# Shaping a nanobody against dihydroneopterin aldolase

The target is 7,8-dihydroneopterin aldolase from Alteromonadaceae: MTSPIAHSDRVLIRNLQLDVLIGVYDFERLAPQRVIFEVDLHTDCRPAGLSDNVVDAVNYAQVTDVITKISVASEYQLLEALAEDVATQVLAQFSTVSCIDITIHKPDIMPNDVKVAIAISRTRAAQY

The starting nanobody is: QVQLQESGGGLEQAGDSLRLSCAASGLTFSTIVAGWFRQAPGKEREFVAYIFWSSGRTYYTNSVKGRFTISRDNAKNTVYLQMNSLKPEDTAVYYCARLVLGRTSKSFEDAGYWGQGTQVTVSS

Numbering runs sequentially along each chain, without an antibody scheme. The site on the target combines helical D26, F27 and L30, strand residues D19, Q33 and R34, and loop residues V24, Y25, A31, P32 and D108 through D113.

All structures here are predicted, and every binding outcome is computed from them rather than measured. Each mutant is compared with the parent, the best nanobody so far.

## Around the target's F27 and P111

Problem: Is the nanobody a worse binder after F52→Y?

Solution: No, it is predicted to bind about the same. Either ring in CDR2 rests against the target's F27, Q33, D108 and I109, and the added hydroxyl finds no hydrogen bond. The parent stays.

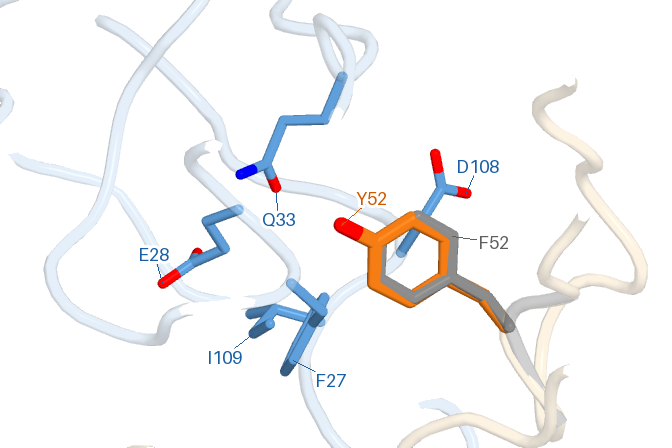
F52→Y near target F27, Q33, D108 and I109, with the old side chain gray, the new one orange and target residues blue. These views use one predicted model apiece and draw its polar contacts as dashes; the text goes by what most predictions agree on, which may be fewer bonds.

Problem: Is the L99→A mutant a poorer binder than the parent?

Solution: No, it is modelled as equivalent. In CDR3, alanine keeps leucine's contact with target F27 but cannot reach Y25, apparently at little cost. Leucine stays.

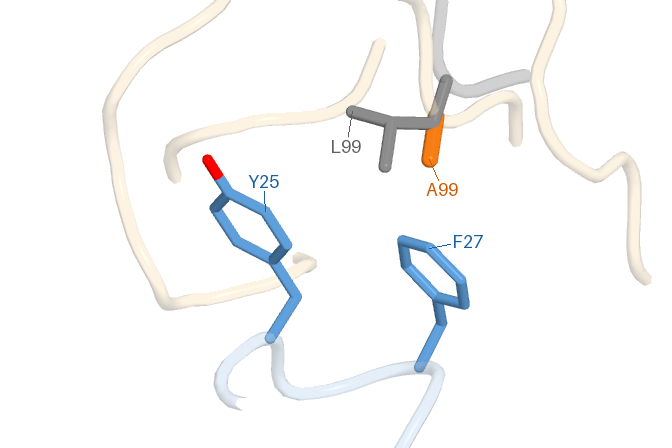
L99→A beside target Y25 and F27.

Problem: Is S30→G neutral for binding?

Solution: Yes, it is predicted to be neutral. This CDR1 serine touches target P111 and hydrogen-bonds to N112, while glycine only grazes P111. The bond seems dispensable, but serine is retained.

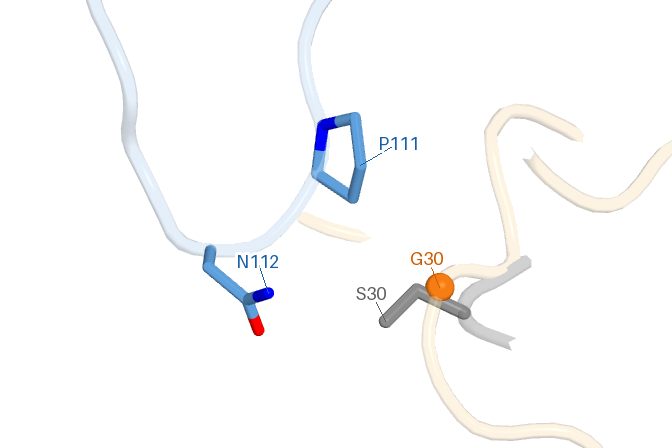
S30→G near target P111 and N112.

## CDR3 along the target's V24 to F27

Problem: Is T31→I with K106→F an upgrade?

Solution: Yes, a predicted upgrade, and the new parent. CDR1 position 31 only brushes target P111 either way. In CDR3, F106 keeps lysine's contacts with target V24 and Y25 and its backbone bond to D26. Binder R57 gains a salt bridge to target D108, and binder F108 a backbone bond to D26. A ring plausibly suits the nonpolar V24 and Y25, though neither mutation is isolated.

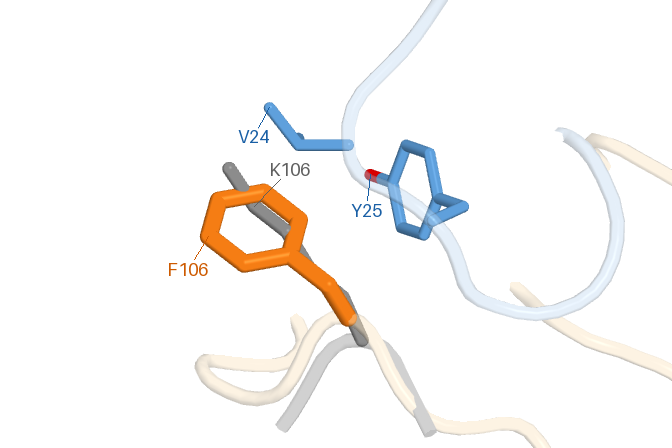
K106→F beside target V24 and Y25.

Problem: True or false: F108→R strengthens binding.

Solution: False; predicted binding weakens, and the parent stays. The CDR3 phenylalanine lies against target F27 and bonds to D26 through its backbone, whereas arginine makes no lasting contact. A flexible, charged chain probably cannot replace that ring.

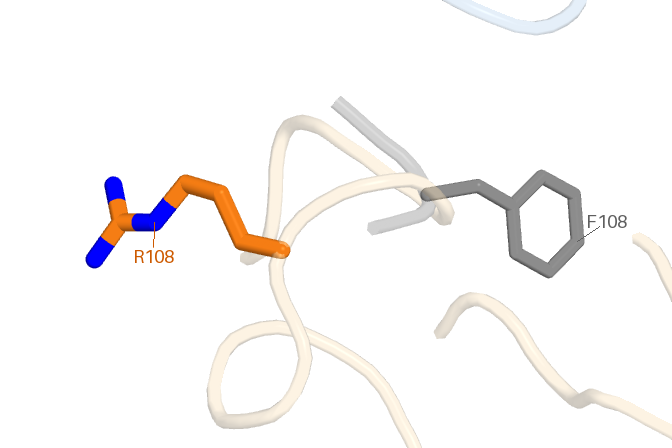
F108→R, with the old binder overlaid on the new pose and no target residue near enough to draw.

Problem: Does L99→F make a worse binder?

Solution: No, it is predicted to bind better and becomes the parent. Phenylalanine keeps target F27 and gives up Y25, which binder I32 picks up. Framework F37 and F47 gain contact with target L30 and A31, although two polar links elsewhere disappear. The ring may seat the nonpolar face more snugly.

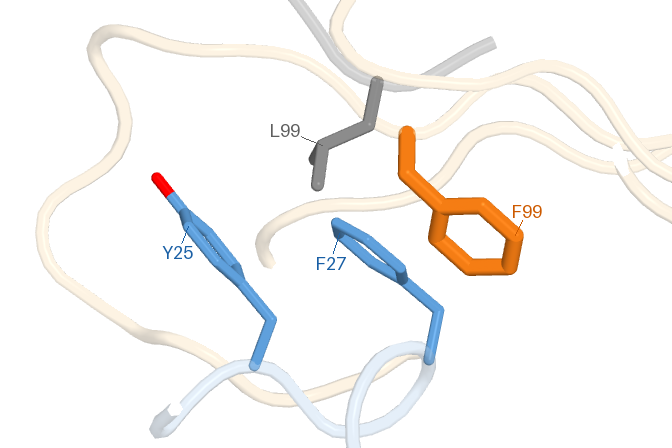
L99→F beside target Y25 and F27.

Problem: Is the F106→L mutant a poorer binder?

Solution: Yes, poorer by prediction, so F106 stays. Both residues touch target V24 and Y25 and bond to the D26 backbone. The contacts do not explain the drop, though a flat ring may cover this patch better.

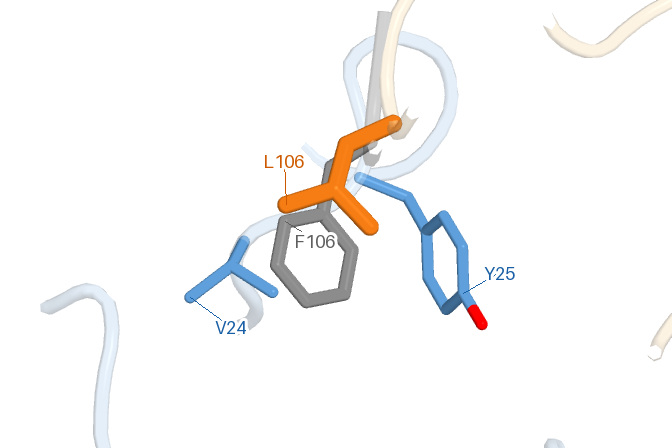
F106→L against target V24 and Y25.

## CDR1 facing the target's F27

Problem: Is V33→P a neutral change?

Solution: No, it is predicted to be strongly detrimental and is dropped. Proline still touches target F27, but binder I32 loses target Y25, and binder Y50 loses its bond to the A31 backbone. Proline's rigid backbone, which lacks an amide hydrogen, may distort CDR1.

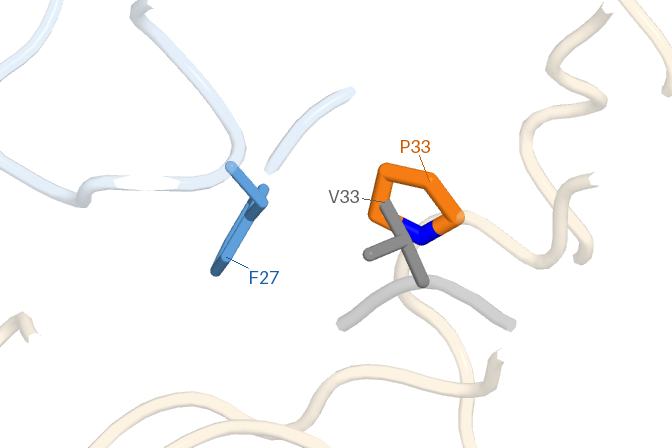
V33→P beside target F27.

Problem: Is V33→I with F52→Y an upgrade?

Solution: No, a predicted downgrade, and neither is kept. Isoleucine touches target F27 as valine does, and Y52 adds F27 to its contacts with Q33, D108 and I109. Two larger residues might crowd F27, but the contacts show no clear cause.

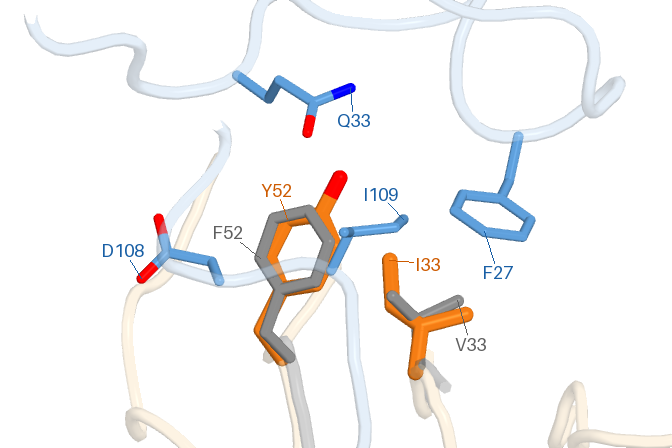
V33→I and F52→Y around target F27, Q33, D108 and I109.

## CDR3 between the target's helix and the P111 loop

Problem: True or false: F29→S, L101→D and F108→W together strengthen binding.

Solution: False; modelled binding weakens, and the parent stands. CDR1 position 29 has no stable target contact either way. Binder W108 keeps target F27 and the backbone bond to D26, but loses close packing with D26 and L30. Binder D101, like leucine, meets target P111, putting a charge against a nonpolar ring. Any of the three could be responsible.

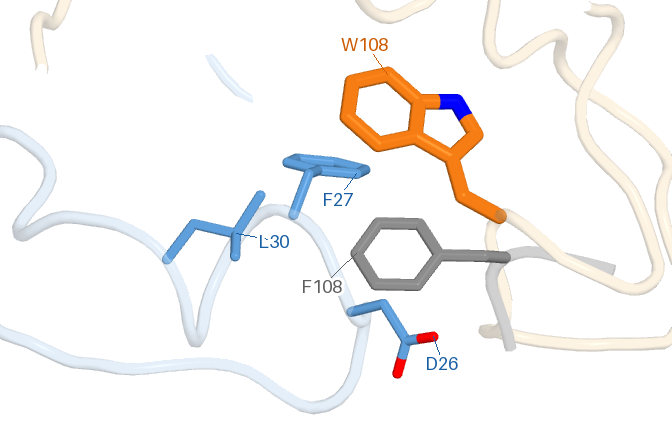
F108→W near target D26, F27 and L30.

Problem: Is the nanobody a worse binder after Y59→A, L101→Y and F108→W?

Solution: No, it is predicted to bind better, and all three carry forward. In CDR2, A59 gives up tyrosine's bonds to target D19 and R34 and its contacts with P32 and Q33. Binder W108 holds target D26 and F27 but leaves L30. Binder Y101 extends from target P111 to M110 and hydrogen-bonds to the I109 and M110 backbones. That reach may outweigh the losses, though the credit cannot be divided.

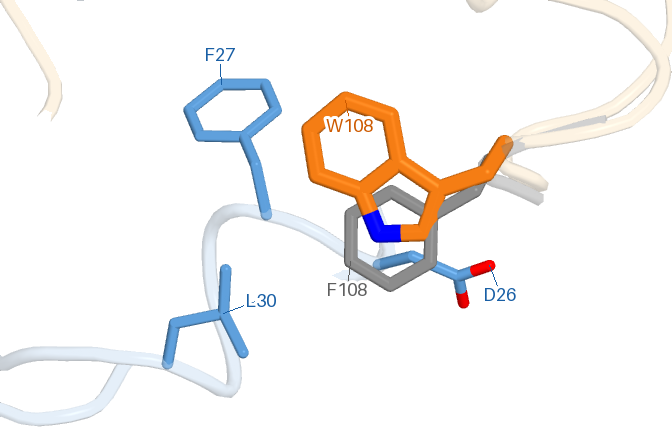
F108→W with target D26, F27 and L30.

## CDR2 and the neighbouring loops

Problem: In this parent, is the F52→Y mutant a poorer binder?

Solution: No, it is computed to be equivalent. Tyrosine keeps target F27, D108 and I109, loses Q33 and again adds no hydrogen bond. F52 stays.

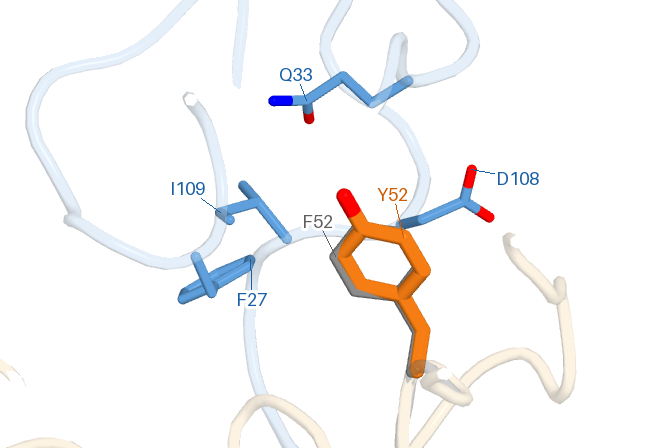
F52→Y among target F27, Q33, D108 and I109.

Problem: Is the combination F52→N, Y101→E and F106→L neutral?

Solution: No, it is predicted to be highly detrimental and is discarded. Binder N52 bonds to the target's D108 backbone but abandons F27, Q33 and I109. Binder E101 keeps only target P111, while L106 retains the old contacts. Losing three rings probably strips away too much nonpolar coverage.

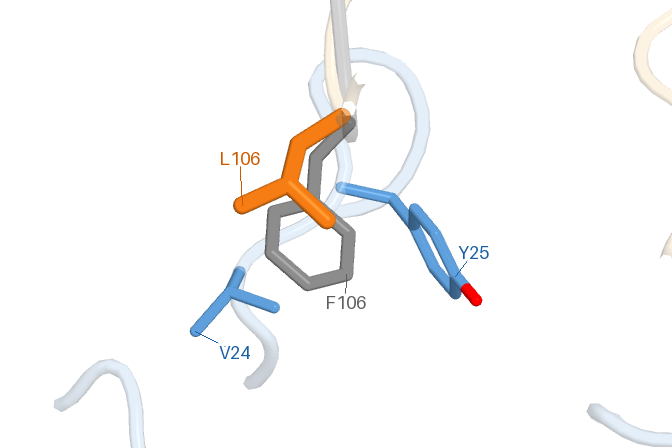
F106→L next to target V24 and Y25.

Problem: Is Y50→R with R57→L an upgrade?

Solution: No, a steep predicted downgrade, so the parent stays. In CDR2, R50 trades tyrosine's contact with target F27 for a bond to the P32 backbone. Binder L57 still touches target R34 and D108 and removes a like charge near R34, but forfeits the D19 salt bridge. Either loss could matter.

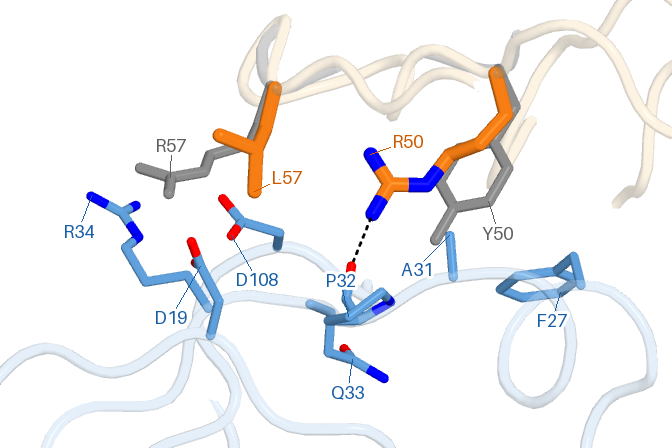
Y50→R and R57→L near target D19, F27, P32, R34 and D108.

Problem: True or false: V33→I alone strengthens binding.

Solution: True, predicted binding improves, giving a new parent. Both residues touch only target F27, so the gain may come from the extra carbon filling space. The earlier pairing with F52→Y used a different parent, so either that partner or the background could explain the contrast.

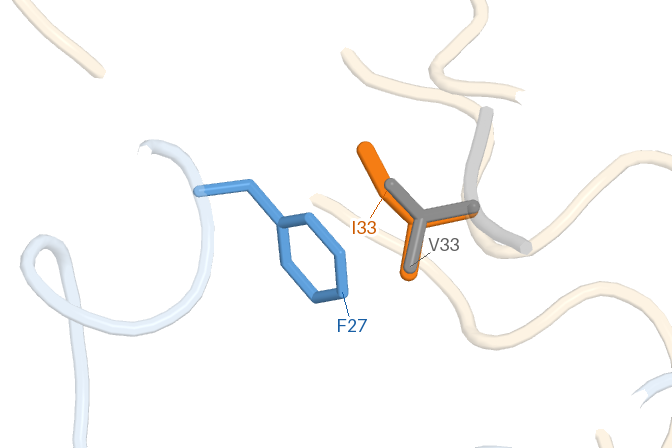
V33→I against target F27.

Problem: Is the nanobody a worse binder after Y50→V, S54→Y and F99→I?

Solution: Yes, it is predicted to bind far worse, and none is kept. The mutant has no reliable modelled placement, so its contacts are unknown. It removes two rings from around target F27 and puts a bulky one where CDR2 serine bonds to the D113 backbone. Any of these may contribute.

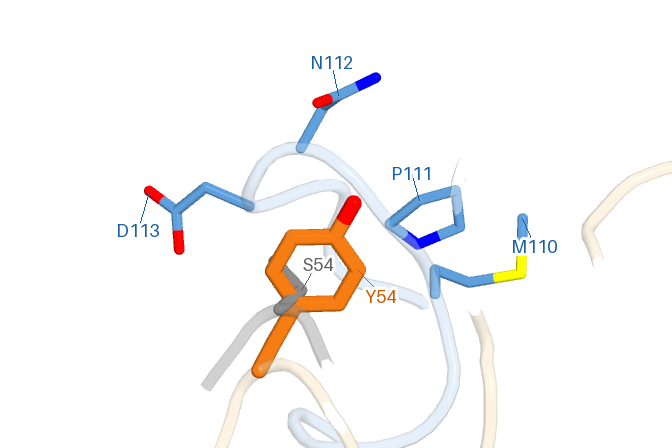
S54→Y near target M110, P111, N112 and D113.

## What this target wants

The best design carries T31→I, V33→I, Y59→A, L99→F, L101→Y, K106→F and F108→W. Its modelled interface is confident, and it is predicted to bind far better than the start.

Its sequence is: QVQLQESGGGLEQAGDSLRLSCAASGLTFSIIIAGWFRQAPGKEREFVAYIFWSSGRTAYTNSVKGRFTISRDNAKNTVYLQMNSLKPEDTAVYYCARFVYGRTSFSWEDAGYWGQGTQVTVSS

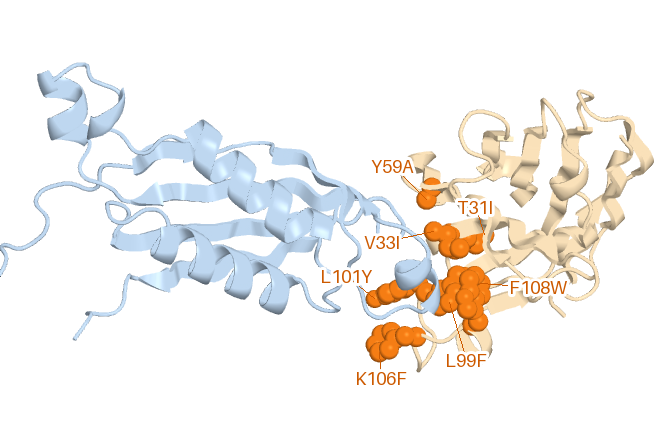
The final complex, with the target pale blue, the binder pale orange and side chains that differ from the start as orange spheres.

The predictions favor a nonpolar pocket around target F27, built from binder I32, I33 and rings at 50, 52, 99 and 108, with framework F37 and F47 covering target L30. They also favor binder F106 against target V24 and Y25. The best design sets Y101 against target M110 and P111, though its hydrogen bonds there do not persist in the final model.

Among polar contacts, that design keeps backbone bonds from binder 106 and 108 to target D26, and links binder S54, S55 and R57 to target D113, D108 and D19, respectively. The side-chain bonds of binder S30 and Y59 appear expendable.

The predictions disfavor binder proline at 33, leucine at 106 and arginine at 108. With less certainty, since they appear only in combinations, they also disfavor acids at 101 and losing the rings at 50 or 52.